A binder for this site on rat C-C motif chemokine 20 had to meet two kinds of chemistry at once. Nonpolar side chains, including a tryptophan and two isoleucines, lay among arginines, lysines, histidines and exposed loop backbone. Covering the oily surface meant also taking water away from polar groups, which is costly unless they find new partners.

Target sequence: SNFDCCLTYTKNVYHHARNFVGFTTQMADEACDINAIIFHLKSKRSVCADPKQIWVKRILHLLSLRTKKM

Starting minibinder, 94 residues long: PSEEELEEILNAILAGDVEAAIRKIRKLAKDFDAEDVEDVVLPLMVLAENSGMVKEAKEIMKVLEENAPESMKEKVEEDAREFYSLIEEYEEEN

The binder approached with helices 3 and 5, while helix 1 touched a histidine-containing loop. All structures and binding outcomes here came from computation, and none was measured.

## Variant 1: p.Val41Tyr

Binder Val41, in helix 3, only grazed target Arg58. After p.Val41Tyr, the binder showed a predicted loss in affinity relative to the starting design.

The tyrosine lay against Arg58, but hydrogen bonds to target Tyr14 and His16 disappeared. Accommodating the large ring may have shifted the binder against that loop. Valine stayed.

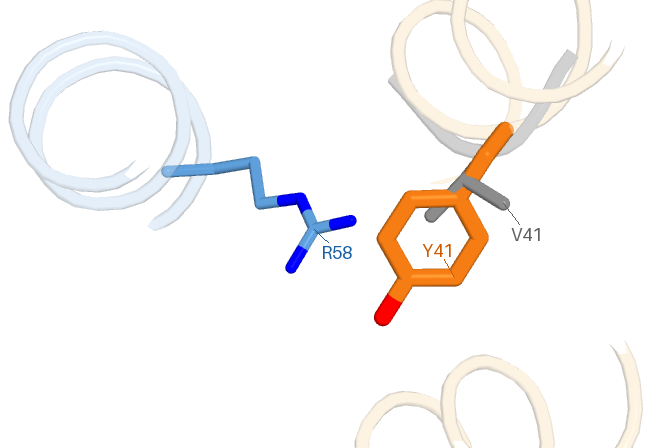
The p.Val41Tyr mutation beside target Arg58, with the old side chain in gray, the new one in orange and the target residue in blue. Here and below, any dashes link polar atoms that lie close in one sampled model; the discussion ignores those that don't recur across predictions.

## Variant 2: p.Pro43Asn

Binder Pro43, in helix 3, rested against target Tyr14. In the p.Pro43Asn variant, predicted recognition of the target improved over the starting design.

Asn43 hydrogen-bonded to the backbone of target His15, and binder Leu10 and Leu14 moved their contacts onto that histidine. Unlike proline, asparagine offers an amide to exposed backbone, which probably helped, although removing a helical proline could also have mattered. The mutation was carried forward.

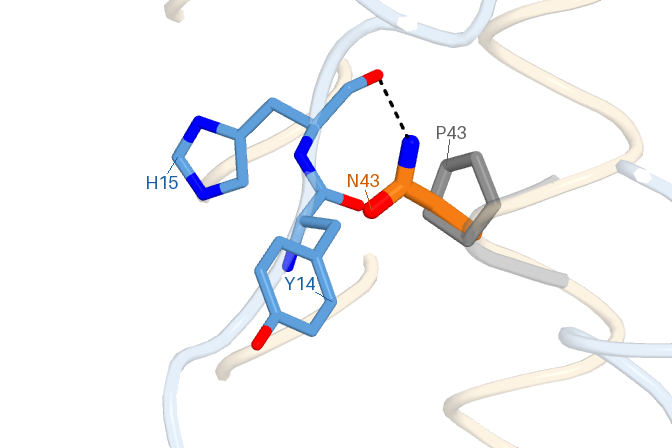
The p.Pro43Asn mutation with target Tyr14 and His15.

## Variant 3: p.Leu86Phe

In helix 5, binder Leu86 touched target Ile54 and Lys57. Given p.Leu86Phe, binding was expected to diminish relative to the best design so far.

Phenylalanine reached the same partners, while binder Glu82 lost its packing against target Arg58. The rigid ring perhaps fitted less comfortably than the branched leucine, which was retained.

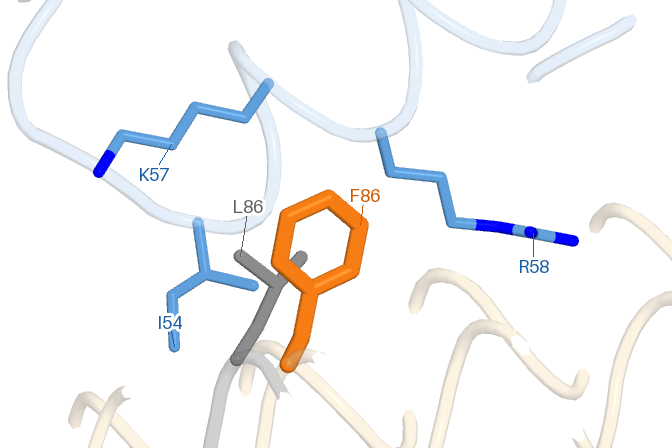
The p.Leu86Phe mutation with target Ile54, Lys57 and Arg58.

## Variant 4: p.Glu7Gln

Binder Glu7, in helix 1, hydrogen-bonded to target His15 and His16. Variant p.Glu7Gln was predicted to preserve affinity.

Glutamine bonded to both histidines too, suggesting that reach and polarity mattered more here than charge. With no advantage from the change, Glu7 stayed.

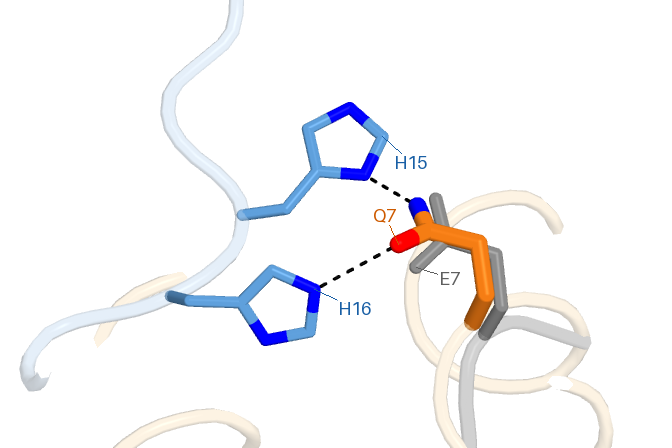
The p.Glu7Gln mutation with target His15 and His16.

## Variant 5: p.Glu38Phe

Binder Glu38, in helix 3, touched target Leu62 and made a backbone hydrogen bond to Arg58. The predicted effect of p.Glu38Phe was weaker binding.

Phenylalanine kept those contacts and added target Ala17, but binder Asp36 and Asp39 lost their salt bridges to target Arg18. The extra nonpolar contact apparently could not repay that loss, and the mutation was dropped.

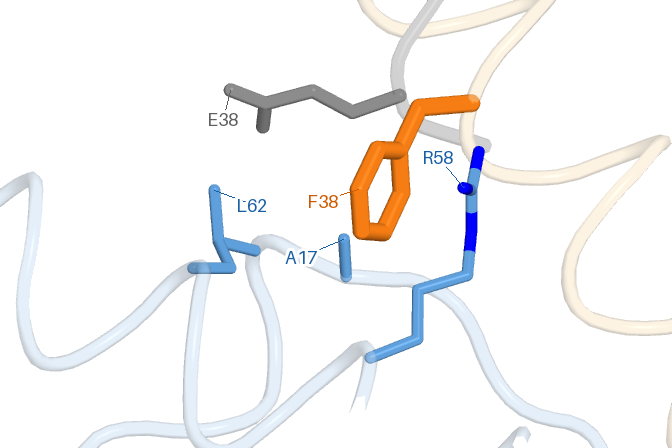
The p.Glu38Phe mutation with target Ala17, Arg58 and Leu62.

## Variant 6: p.Glu82Ile

Binder Glu82, in helix 5, lay against target Arg58 and His61 and formed a salt bridge with the arginine. After p.Glu82Ile, computed affinity fell below that of the best design so far.

Isoleucine still touched Arg58 but neither paired with its charge nor reached His61. Binder Lys75 also came close to Arg58, so repulsion may have compounded the lost attraction. Glutamate was kept.

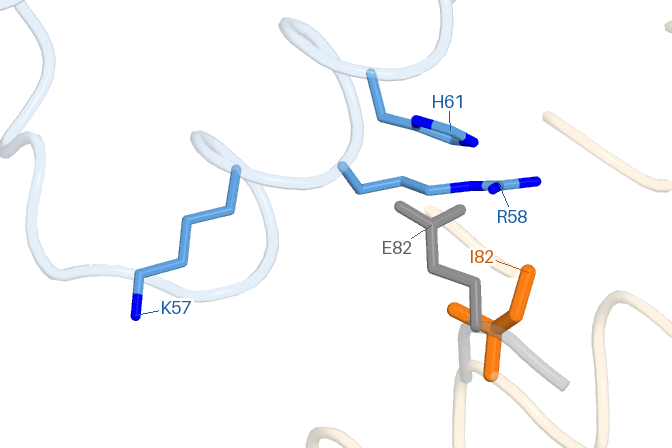
The p.Glu82Ile mutation with target Lys57, Arg58 and His61.

## Variant 7: p.Asn50Tyr

Binder Asn50, in helix 3, hydrogen-bonded to target Gln53. In the p.Asn50Tyr variant, modelled recognition was better than in the best design so far.

Tyrosine kept that bond, added one to target Trp55 and settled against both Val13 and Trp55. Nearby, binder Val46 switched from Trp55 to Val13. A ring tipped with a hydroxyl plausibly suited this patch by covering nonpolar surface while still satisfying polar groups. The mutation joined p.Pro43Asn.

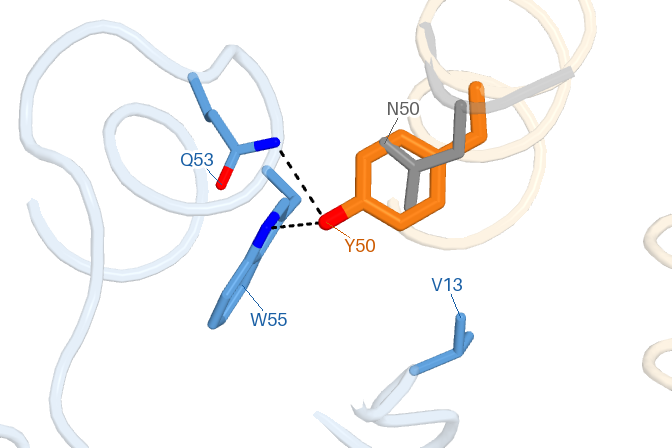
The p.Asn50Tyr mutation with target Val13, Gln53 and Trp55.

## Variant 8: p.Val46Trp

Binder Val46, a helical turn from Tyr50, now contacted target Val13. Given p.Val46Trp, binding was expected to weaken.

Tryptophan reached target Val13 and Trp55 and hydrogen-bonded to the Tyr14 backbone, but binder Tyr50 lost its packing against Val13 and Trp55. The two large rings seemed to compete for one surface, and valine stayed.

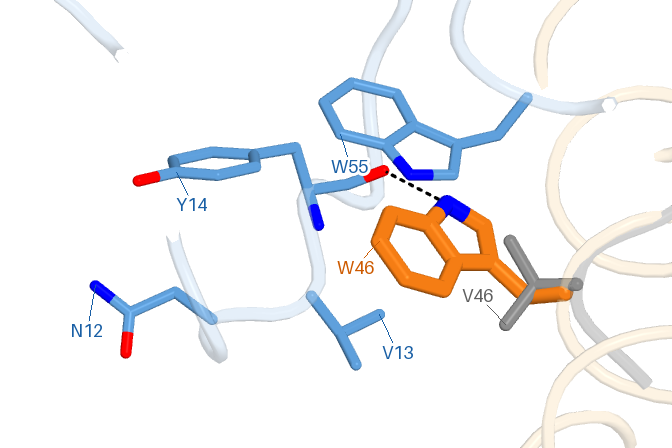
The p.Val46Trp mutation with target Asn12, Val13, Tyr14 and Trp55.

## Variant 9: p.Glu35Asp

Binder Glu35, in helix 3, leaned on target Arg18 and formed a salt bridge with it. Variant p.Glu35Asp was computed to leave affinity about the same.

The shorter aspartate made no lasting target contact. The bridge may have been dispensable because other binder acids lay near Arg18. The mutation was not adopted.

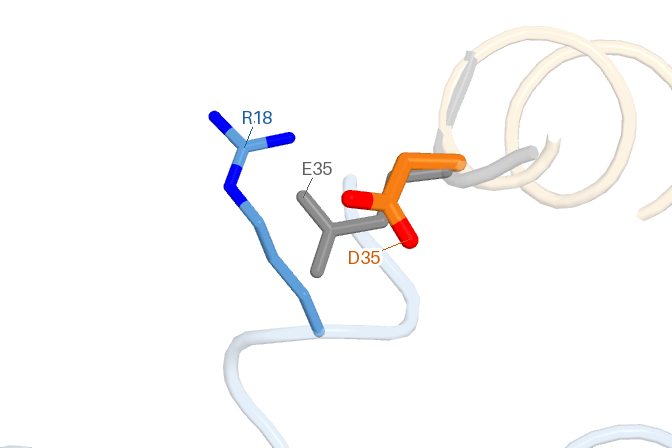
The p.Glu35Asp mutation with target Arg18.

## Variant 10: p.Val41Glu

By this stage, binder Val41 sat against target Arg58. The predicted effect of p.Val41Glu was much weaker binding.

Glutamate formed a salt bridge with Arg58, but that arginine lost its hydrogen bond with binder Glu38 and its packing with Leu42. Together with the tyrosine result, this suggested a position suited to a small nonpolar residue, where partly burying a charge cost more than pairing it returned. Valine remained.

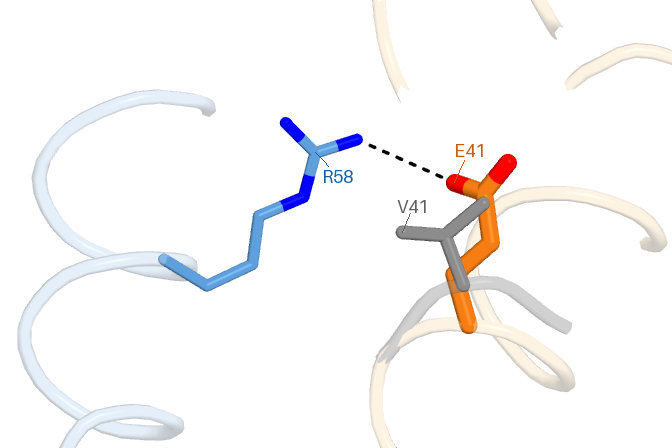
The p.Val41Glu mutation with target Arg58.

## Variant 11: p.Met45Leu

Binder Met45, in helix 3, contacted target Ile54 and Arg58. After p.Met45Leu, the binder showed a predicted gain in affinity over the best design so far.

Leucine kept both partners, while binder Leu86 gained packing against target Arg58, and binder Glu89 against target Lys57. The less flexible side chain may have let helix 5 seat more snugly. This mutation was carried forward as well.

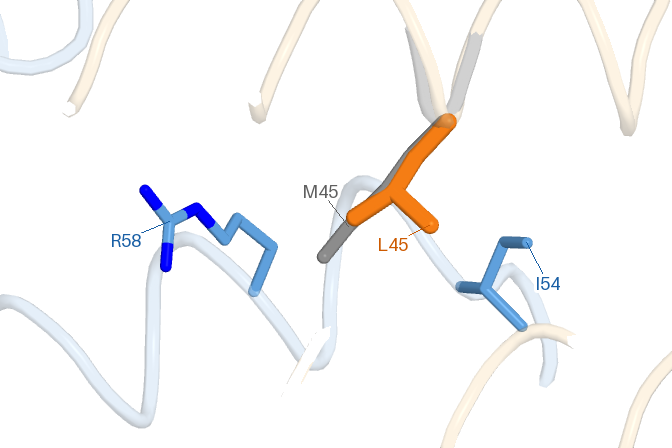
The p.Met45Leu mutation with target Ile54 and Arg58.

## Variant 12: p.Glu49Tyr

Binder Glu49, in helix 3, touched target Gln53 and Ile54 and hydrogen-bonded to the backbone of Ile54 and Trp55. In the p.Glu49Tyr variant, predicted recognition was far poorer.

The complex could not be modelled reliably, so the new contacts were unknown. Glutamate had probably capped the free backbone amides at the start of the target helix, a role tyrosine would fill poorly. Glu49 stayed.

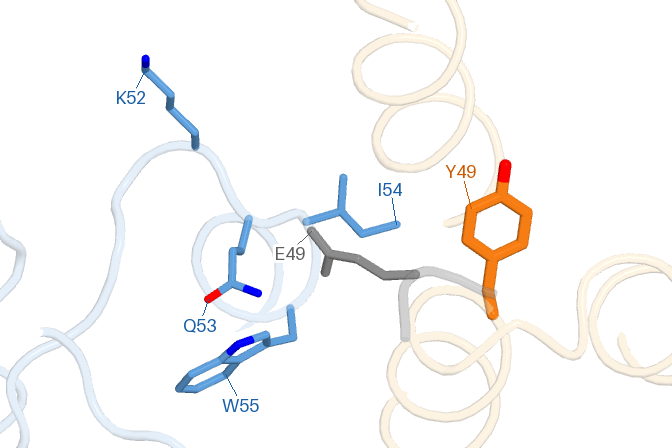
The p.Glu49Tyr variant laid onto the earlier design's pose, with target Lys52, Gln53, Ile54 and Trp55.

## Variant 13: p.Asp79Glu

Binder Asp79, in helix 5, pressed against target Arg58 and paired with its charge. Given p.Asp79Glu, diminished binding was expected.

Glutamate preserved the salt bridge but lost the packing, and binder Tyr50 no longer rested on target Gln53. Since the charge was unchanged, the extra length likely disturbed the fit. Aspartate was retained.

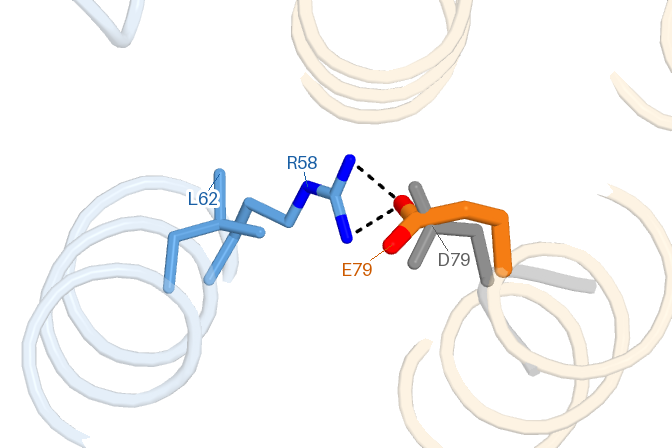
The p.Asp79Glu mutation with target Arg58 and Leu62.

## Variant 14: p.Glu35Asp

This mutation recurred in the design carrying Leu45, where binder Glu35 still touched and paired with target Arg18. Variant p.Glu35Asp was again predicted to be roughly affinity-preserving.

This time aspartate touched Arg18 without a salt bridge, supporting the inference that this bridge contributed little. Glu35 stayed.

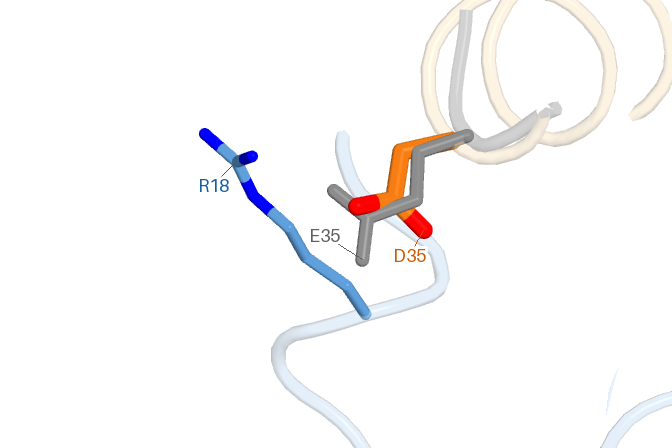
The p.Glu35Asp mutation beside target Arg18.

## Variant 15: p.Val76Ala

Binder Val76, in helix 5, had no persistent contact with the target. The computed effect of p.Val76Ala was binding neither appreciably stronger nor weaker.

Alanine did not engage the target either, and the binder apparently tolerated the smaller side chain. The mutation was not kept.

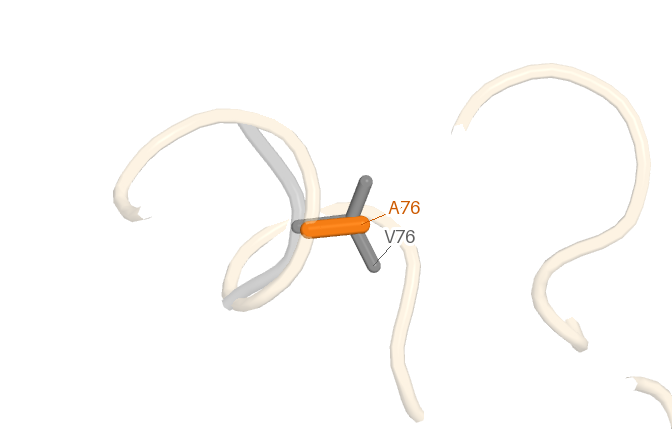
The p.Val76Ala mutation, with no target residue near enough to draw.

## Variant 16: p.Leu86Glu

Binder Leu86 now nestled against target Ile54, Lys57 and Arg58. After p.Leu86Glu, the binder showed a large predicted loss in affinity.

Glutamate gained a salt bridge to Arg58 but gave up leucine's packing, and binder Glu38, Val41 and Asp79 each lost a contact with that arginine. As with phenylalanine, the likely cause was the loss of a well-fitting aliphatic group, since lysine and arginine offer nonpolar stems as well as charged tips. Leucine stayed.

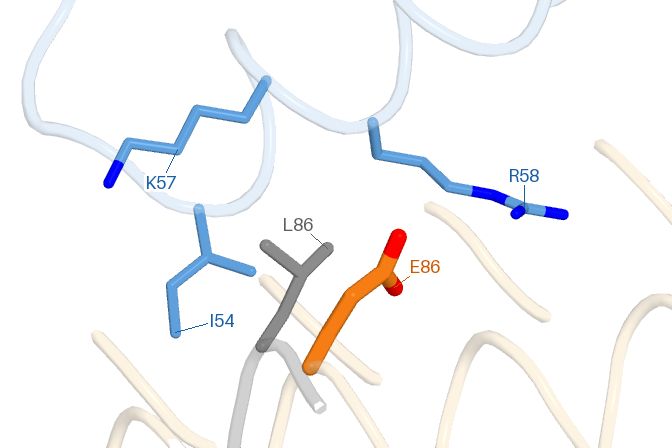
The p.Leu86Glu mutation with target Ile54, Lys57 and Arg58.

## Variant 17: p.Leu10Asn

Binder Leu10, in helix 1, lay against target His15. In the p.Leu10Asn variant, modelled recognition was poorer than in the best design so far.

Asparagine held no stable target contact, presumably because it offered too little nonpolar surface to the histidine ring. Leucine was kept.

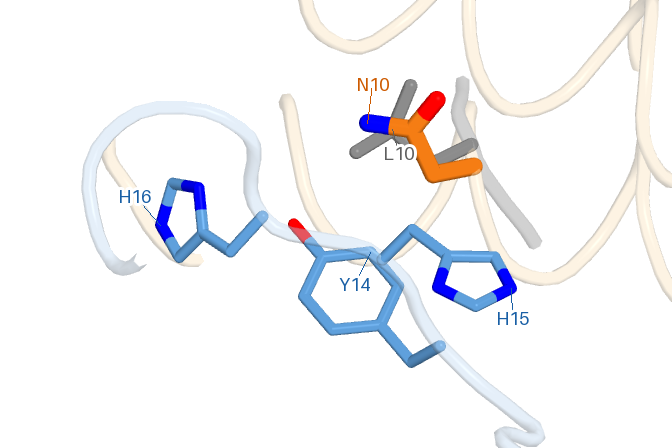
The p.Leu10Asn mutation with target Tyr14, His15 and His16.

## The resulting design

The best design overall carried p.Pro43Asn + p.Met45Leu + p.Asn50Tyr and was predicted to bind far better than the start, with a confidently modelled interface.

Final sequence: PSEEELEEILNAILAGDVEAAIRKIRKLAKDFDAEDVEDVVLNLLVLAEYSGMVKEAKEIMKVLEENAPESMKEKVEEDAREFYSLIEEYEEEN

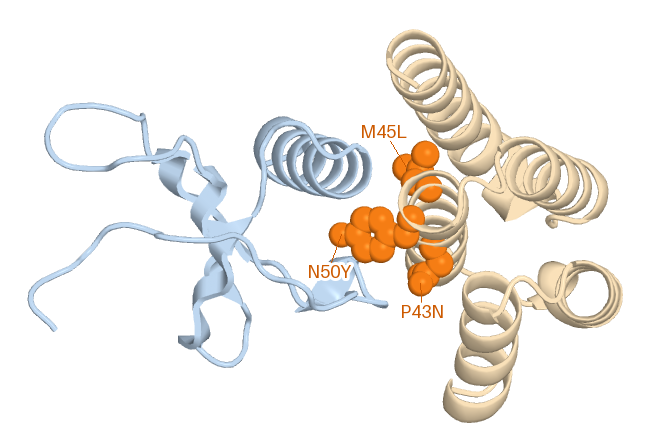
The whole final complex, with the target in pale blue, the binder in pale orange and the side chains that differ from the start as orange spheres.

The predictions favored an aliphatic center, with binder Val41, Leu42, Leu45 and Leu86 covering the target surface around Ile54, Trp55 and Arg58. Beside it, they favored polar groups that met exposed backbone: binder Asn43 at target His15, and especially binder Glu49 at target Ile54 and Trp55. Binder Tyr50 supplied both packing and hydrogen bonds, provided its neighbor at position 46 left room, and Leu10 gave target His15 a nonpolar partner.

Acids were favored around that center at binder positions 38, 79 and 82, with the shorter aspartate preferred at 79, whereas positions 7, 35 and 76 tolerated conservative changes. The predictions argued against aromatic bulk at 38, 41, 46, 49 and 86, and strongly against glutamate at 41 or 86, where a new salt bridge came at the expense of existing packing.